Designing an antibody Fv against an ACB domain-containing protein

The target is an ACB domain-containing protein from Ditrysia: MSLDEQFSKVSTSVRNWKTTPSNDENLALYSLYKQATIGDVNIAEPSGMVENAKFKAWSGRKGISQDDAKKQYIDLAEKLAPKYA

The starting Fv (each chain numbered sequentially, with heavy and light residues prefixed H: and L:, and target residues unprefixed): VH: EVQLVQSGAEVKKPGSSVKVSCKASGYTFDEHFMHWVRQAPGQGLEWIGEIDPEDGNAKYNQKFKDRATLTVDKSTSTAYMELSSLRSEDTAVYYCARDYGKVLRAPLPVWGQGTLVTVSS VL: DIQMTQSPSSVSASVGDRVTITCKASQSIGDHLAWYQQKPGKSPKLLIYKAFGLQSGVPSRFSDSGSGTDFTLTISSLQPEDFATYFCQQGYTRPRTFGGGTKVEIK

Predicted complex (target, then binder):
């Protein structure tokens, strides 16, 4: 299974988890997902508490390649799956 | 600006079906789940289900799984909730509501204006 | 399903009063609790998501406390615009479930 196929399968699984990860775990998954699918943050810093937290988490991934972000996303999701899937 | 605009009020007979629409604007439609929640007159809120617009996969409250169908049309950024085999106790305001994003799904910051569905003979 | 038991079902209060509403989950939900305000004929409005605090534009007189199973919404000094029904909601697991509501009324 290619990296892209594995990433797509794992990200689909995360979206279907029955229980909700902690806020920090969610932001870690979100930021890796954005870095993996888009790359470095490409938006202006938004207002709004949740929107700004999402922005800052994604900004913290700047410089990680898209492929490395996919790998890190898969590793984190697999670590969390026993607790939330 | 983020908006959810729902279809108008409906009056239905028992045994029929209703389909409520929810047109989304001001955000990337497939980056957020759409939820459906109802409220009978003078009552609390009851979650019907959620749908991922990216792939159309829906999850339902067990209470509604045999009667409710959630769908989306990505080309028009519109979500739909259909409820079949209507009874008088299905009289309620039906809301669509959007979460903060797929990996941050707990709270519902954006709500449609609601659609009153009245079921009477 | 996680049951959300909200109390009281109603409270009569005057402008300036401190109002406390409680919400108890039938099992631990961590910090996955939200509070909503609903005025007659209107959609619910998200006030607080426990993990992030007050939503933008929500007055600082609204606060929450608790974690796990026992949660409290406090209005430190009730204002005329705060007369409404308040709901808690757990977002920990499906189905999402709401408390029965607390109607805050003029005394």
């Amino acid at each position: 299974m290619s990296l892209d196929e594995q990433f797509s399968k794992v990200s689909t699984s995360v979206r279907n988890w029955k229980t909700t990860p902690s806020n920090d775990e969610n932001l870690a998954l979100y930021s890796l997902y954005k870095q993996a699918t888009i790359g470095d943050v490409n938006i202006a810093e938004p207002s709004g508490m949740v929107e700004n937290a999402k922005f800052k988490a994604w900004s913290g991934r700047k410089g990680i390649s898209q492929d490395d972000a996919k790998k890190q996303y898969i590793d984190l999701a697999e670590k969390l799956a026993p607790k939330y899937a | 600006e983020v908006q959810l605009v729902q279809s108008g009020a409906e009056v239905k007979k028992p045994g029929s079906s209703v389909k409520v629409s929810c047109k989304a604007s001001g955000y990337t439609f497939d980056e957020h789940f759409m939820h459906w929640v109802r409220q009978a007159p003078g009552q609390g809120l009851e979650w019907i289900g959620e749908i991922d617009p990216e792939d159309g996969n829906a999850k339902y409250n067990q209470k509604f799984k045999d009667r409710a169908t959630l769908t989306v049309d990505k080309s028009t950024s519109t979500a739909y909730m259909e409820l079949s085999s209507l009874r008088s106790e299905d009289t309620a305001v039906y809301y669509c509501a959007r979460d903060y994003g797929k990996v941050l799904r707990a709270p519902l910051p954006v709500w449609g204006q609601g659609t009153l569905v009245t079921v009477s003979s | 399903d996680i049951q959300m038991t909200q109390s009281p079902s109603s409270v009569s209060a005057s402008v300036g009063d401190r109002v406390t509403i409680t919400c108890k989950a039938s099992q631990s939900i961590g910090d996955h609790l939200a509070w909503y305000q609903q005025k007659p004929g209107k959609s619910p409005k998200l006030l607080i998501y426990k993990a992030f605090g007050l939503q933008s534009g929500v007055p600082s007189r609204f606060s929450d406390s608790g974690s796990g199973t026992d949660f409290t919404l406090t209005i430190s000094s009730l204002q005329p615009e705060d007369f409404a029904t308040y709901f808690c909601q757990q977002g920990y697991t499906r189905p999402r479930t709401f408390g029965g509501g607390t109607k805050v009324e003029i005394k």

Every structure and binding outcome here is a computed prediction, with no measurement behind it.

1. The first design changes E to D at position H:54 and H to L at position L:32, which is expected to reduce affinity relative to the starting Fv, our initial reference. The shorter acid loses its salt bridge to R15. Leucine still rests against T20 but cannot reproduce histidine's hydrogen bonds to the T20 and P21 backbone, and the salt bridge from H:E31 to K34 also disappears. Either change could be responsible, and neither is kept.

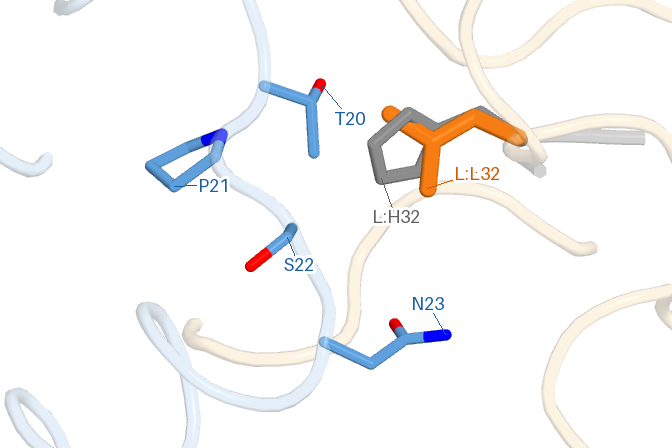
H to L at position L:32, with the old side chain in gray, the new one in orange, and target residues T20, P21, S22 and N23 in blue. These views use one predicted model apiece and draw its polar contacts as dashes; the text goes by what most predictions agree on, which may be fewer bonds.

2. Changing Y to F at position H:100 leaves predicted affinity about the same. Either ring lies against V50, and the hydrogen bond to K54 comes from the binder's backbone, so it survives. The hydroxyl appears dispensable, but the reference keeps its tyrosine.

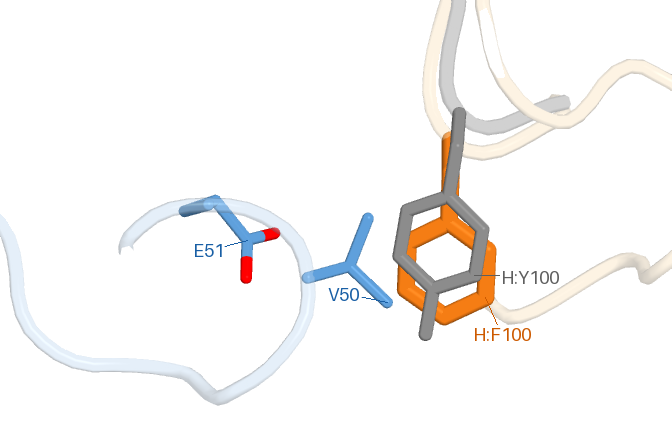
Y to F at position H:100, beside target residues V50 and E51.

3. With T to Y at position L:93, affinity is expected to hold steady. Tyrosine maintains contact with T19 but gives up a hydrogen bond to the K18 backbone, while neighboring L:Y92 settles against T20. The lost bond may be minor or compensated for. Threonine stays.

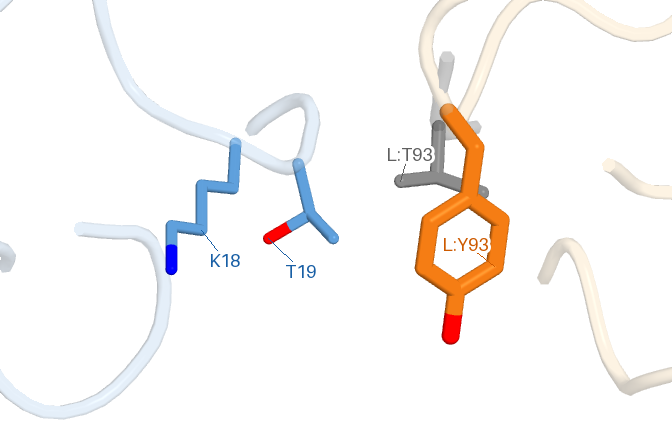
T to Y at position L:93, beside target residues K18 and T19.

4. Swapping R to I at position L:94 is expected to reduce affinity. Arginine hydrogen-bonds to the backbone of N16 and W17, whereas isoleucine only grazes K18. A short hydrocarbon has neither the reach nor the donors for those bonds, which probably explains the loss. The change is dropped.

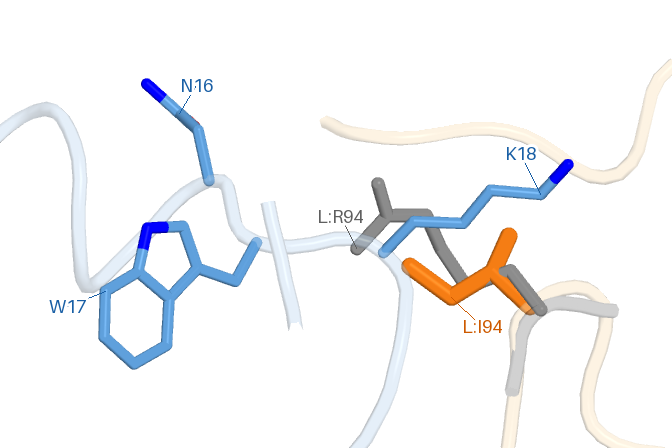
R to I at position L:94, with target residues N16, W17 and K18.

5. The change from K to Y at position H:102 is expected to enhance affinity. Lysine lies against R15, putting positive charges close together, while tyrosine meets the rings of Y30 and Y33. Relief of repulsion and the new aromatic contacts may both contribute. This design becomes the reference.

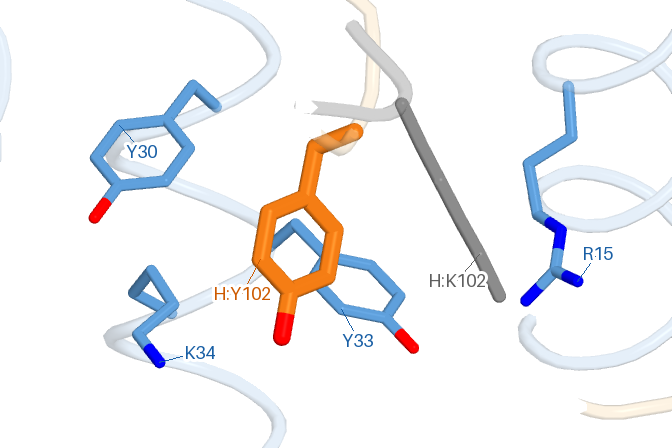
K to Y at position H:102, among target residues R15, Y30, Y33 and K34.

6. Next comes V to G at position H:103, which is expected to enhance affinity. The binder's backbone hydrogen bond to N26 persists, and valine's side-chain contact with that residue goes. The contacts do not explain the gain, though glycine might give the loop room or flexibility to fit better. It joins H:Y102 in the new reference.

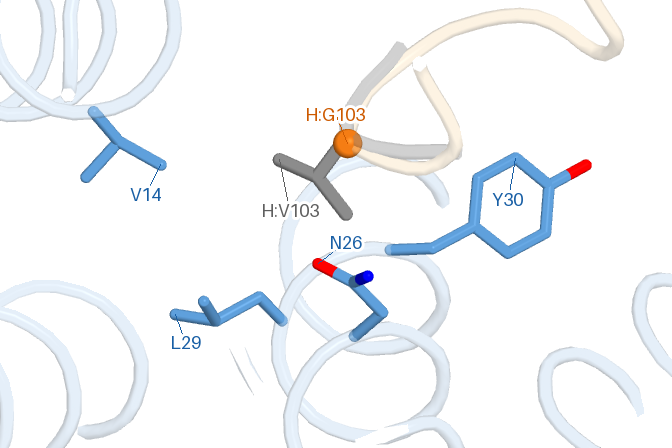
V to G at position H:103, near target residues V14, N26, L29 and Y30.

7. Changing Y to F at position H:102 makes little difference to predicted affinity. In the reference, tyrosine touches R15, Y30, Y33 and Y73 and hydrogen-bonds to Y73. Phenylalanine instead nestles among N26, L27, Y30, V50 and K54. A ring seems to have alternative ways of sitting beside Y30, without needing the bond to Y73. Tyrosine remains.

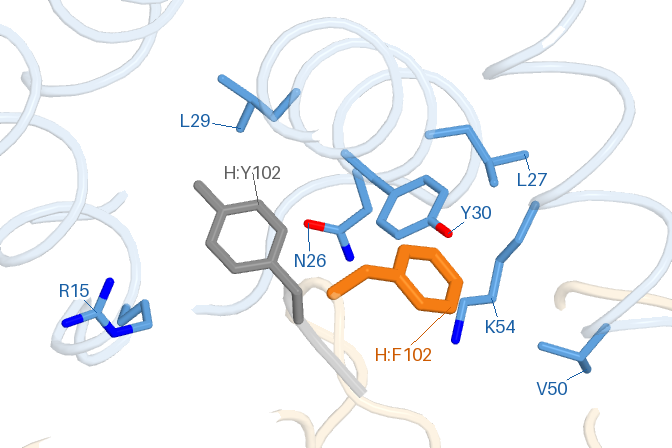
Y to F at position H:102, with target residues including R15, N26, Y30, V50 and K54.

8. A design with D to Y at position H:52 is expected to reduce affinity. Aspartate's salt bridge to R15 gives way to simple contact with the same arginine. The large ring may fit too poorly to repay the lost charge pairing, and the reference is unchanged.

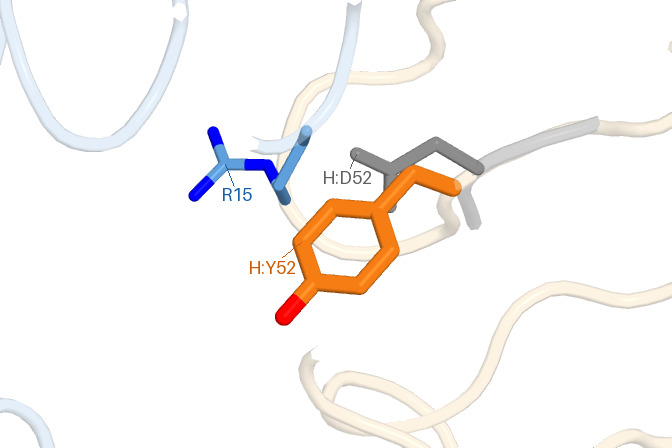
D to Y at position H:52, next to target residue R15.

9. Pairing H to Y at position H:32 with A to G at position L:51 is expected to leave affinity much as it is. The heavy-chain residue loses its faint contact with K54, and the light-chain residue brushes N23 before and after. A hydrogen bond appears between L:Y49 and N23 without evident net benefit. Neither change carries forward.

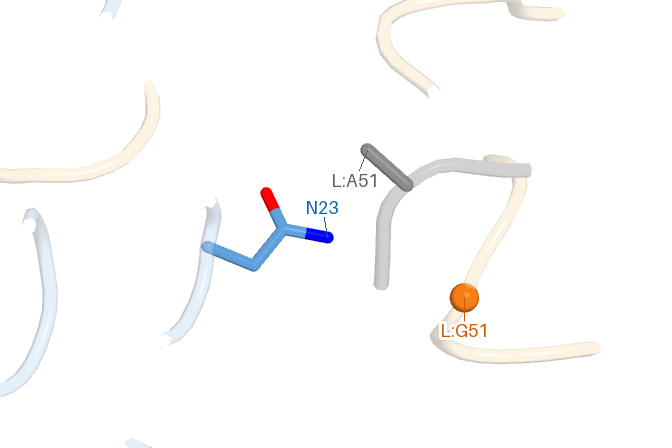
A to G at position L:51, next to target residue N23.

10. Changing H to K at position L:32 is expected to reduce affinity sharply. Lysine still touches T20, but the hydrogen bonds to the T20 and P21 backbone vanish, as does the one from L:R94 to N16. Leucine loses the same T20 and P21 bonds in design 1, suggesting that histidine's compact ring places its polar atoms especially well for this target loop. Histidine stays.

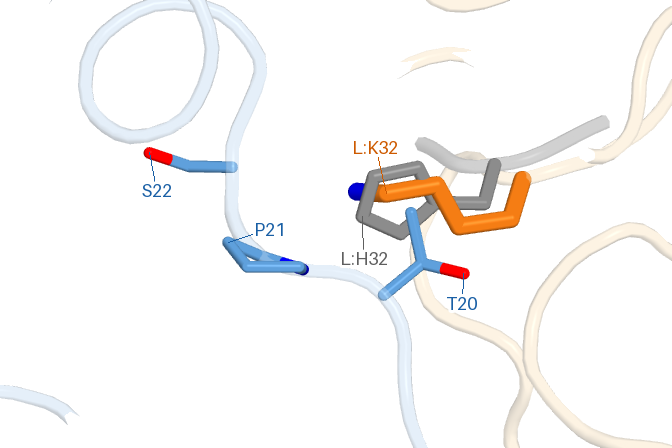
H to K at position L:32, alongside target residues T20, P21 and S22.

11. Going from Y to E at position H:102 is expected to reduce affinity. Glutamate reaches Y30 and Y33 but loses the contacts with R15 and Y73. Although an acid might seem a natural partner for R15, no salt bridge forms. The site appears to prefer a ring to either charge, so the reference stands.

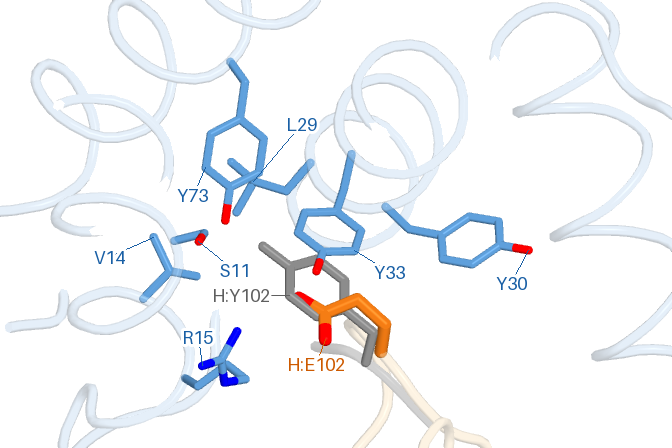
Y to E at position H:102, with target residues including R15, Y30, Y33 and Y73.

12. Together, Y to F at position H:102 and G to I at position H:103 are expected to reduce affinity. Isoleucine keeps the backbone bond to N26 and presses against N26 and Y30, while phenylalanine is left with only R15. Since phenylalanine alone is neutral in design 7, isoleucine is the likely cause, perhaps by taking the ring's place beside Y30. The pair is discarded.

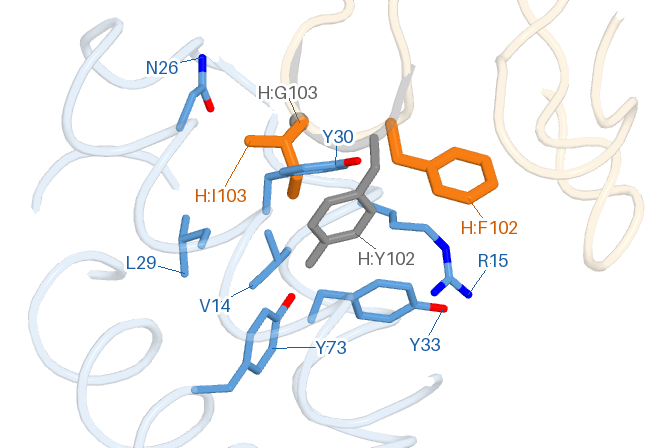
Y to F at position H:102 and G to I at position H:103, with target residues including R15, N26, Y30, Y33 and Y73.

13. Combining H to Y at position H:32 with Q to E at position L:55 yields no clear shift in predicted affinity. Tyrosine only skims E51 and K54, and neither residue at L:55 has lasting contact with the target, although L:A51 now leans on N23. Both changed positions seem peripheral, and the reference stays as it is.

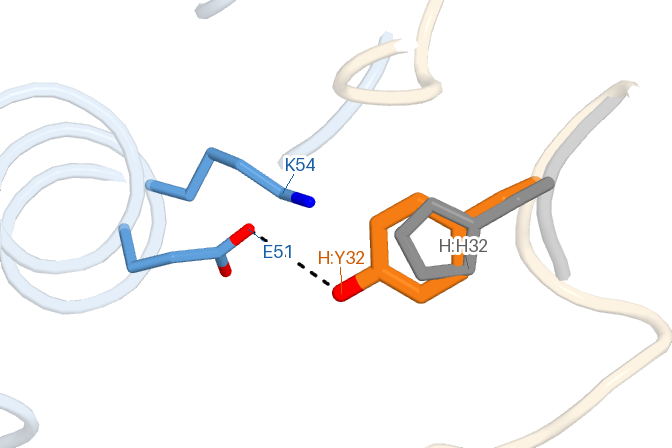
H to Y at position H:32, near target residues E51 and K54.

14. The change from R to L at position L:94 is expected to reduce affinity. The hydrogen bonds to the N16 and W17 backbone go, along with a main-chain bond to K18, which leucine scarcely reaches. A new bond from H:R105 to the R15 backbone apparently cannot compensate. As in design 4, a hydrophobic residue seems a poor substitute, and arginine is retained.

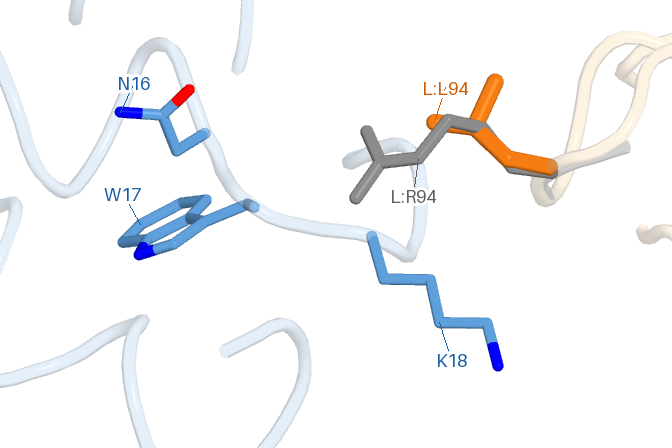
R to L at position L:94, with target residues N16, W17 and K18.

15. This design changes D to Q at position H:52 and F to E at position L:52, and is expected to reduce affinity greatly. Glutamine touches R15 without a salt bridge. Glutamate abandons the patch of N23, V50 and A53 that phenylalanine covers, and L:R94 loses its bond to N16. A charge plausibly suits that largely nonpolar patch badly, but the two changes cannot be separated. Neither is kept.

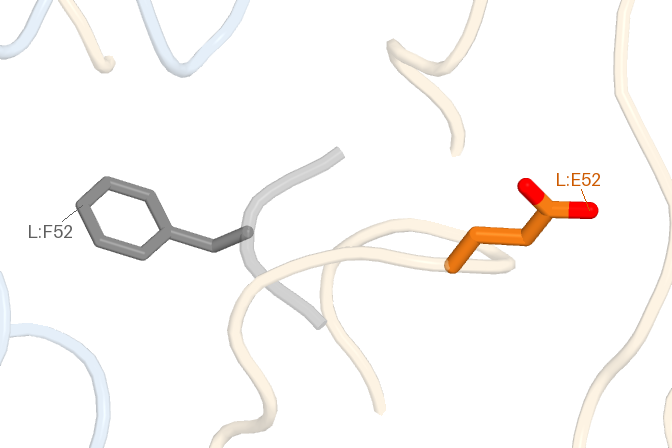
F to E at position L:52, with the old binder overlaid on the new pose and no target residue near enough to draw.

16. Changing E to W at position H:31 is expected to reduce affinity by a wide margin. Tryptophan lies against K34 and I38 but forfeits glutamate's salt bridge to K34. Elsewhere, H:R105 comes close to the like-charged R15. Added bulk seems no replacement for the charge pair, so glutamate remains.

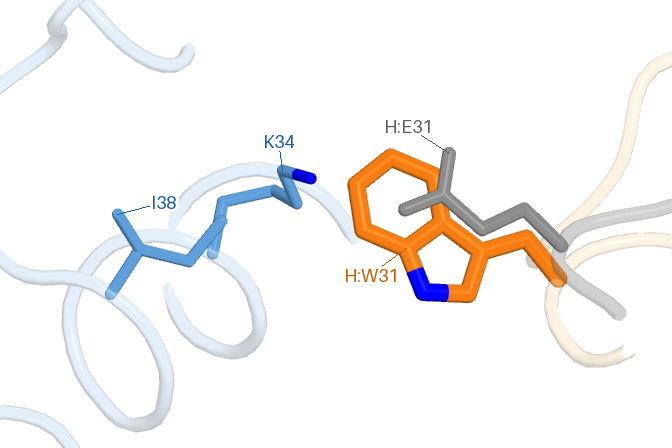
E to W at position H:31, beside target residues K34 and I38.

17. Pairing D to H at position H:52 with G to T at position L:30 is expected to enhance affinity. Histidine trades the R15 salt bridge for close contact, while H:E54 settles against R15, H:D55 hydrogen-bonds to N16, and H:R105 bonds to the R15 backbone. Position L:30 has no persistent target contact in either form. The rearrangement around R15 may explain the gain, but an indirect effect of threonine cannot be excluded. Both changes enter the reference.

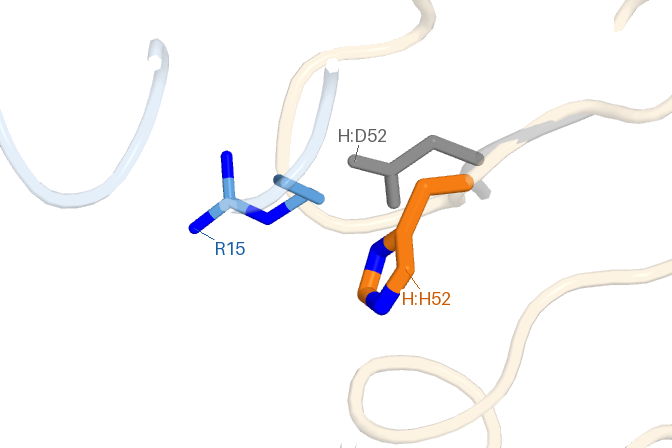
D to H at position H:52, next to target residue R15.

Design 17 is the best overall. It carries D to H at position H:52, K to Y at position H:102, V to G at position H:103 and G to T at position L:30, a combination expected to enhance affinity greatly over the start.

Its sequence is: VH: EVQLVQSGAEVKKPGSSVKVSCKASGYTFDEHFMHWVRQAPGQGLEWIGEIHPEDGNAKYNQKFKDRATLTVDKSTSTAYMELSSLRSEDTAVYYCARDYGYGLRAPLPVWGQGTLVTVSS VL: DIQMTQSPSSVSASVGDRVTITCKASQSITDHLAWYQQKPGKSPKLLIYKAFGLQSGVPSRFSDSGSGTDFTLTISSLQPEDFATYFCQQGYTRPRTFGGGTKVEIK

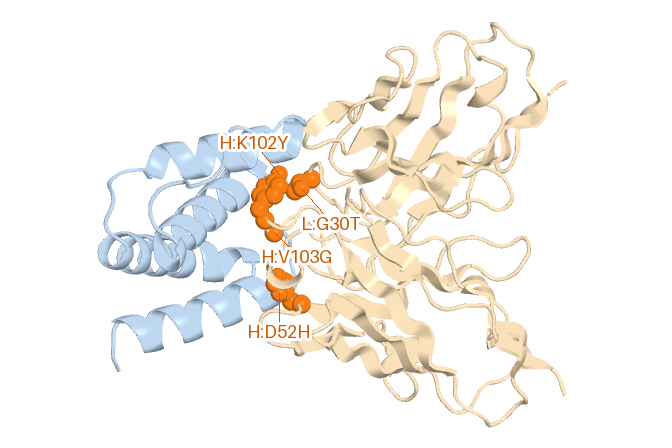
The whole final complex, with the target in pale blue, the binder in pale orange, and side chains that differ from the start as orange spheres.

Against this target, the predictions favor a light chain that hydrogen-bonds to the backbone between N16 and P21, using histidine at L:32 and arginine at L:94, supported by the main chain of L:G91 and L:Y92. In the final model, L:F52 covers N23, M49, V50 and A53, while H:Y100, where phenylalanine also serves, rests on V50.

On the heavy chain, they favor glutamate at H:31 to pair with K34, an aromatic ring at H:102 beside Y30, and glycine at H:103. The ring's exact placement is less certain: in the final model, H:Y102 sits among N26, L27, Y30, V50 and K54 and hydrogen-bonds to N23. R15 keeps an acidic partner in H:D55, and H:52 can be histidine, at least alongside L:T30.

The predictions argue against lysine or glutamate at H:102, branched side chains at H:103, tyrosine at H:52 and, more tentatively, an acid at L:52. They also consistently disfavor giving up the polar interactions at H:31, L:32 and L:94 for side chains that merely touch the surface.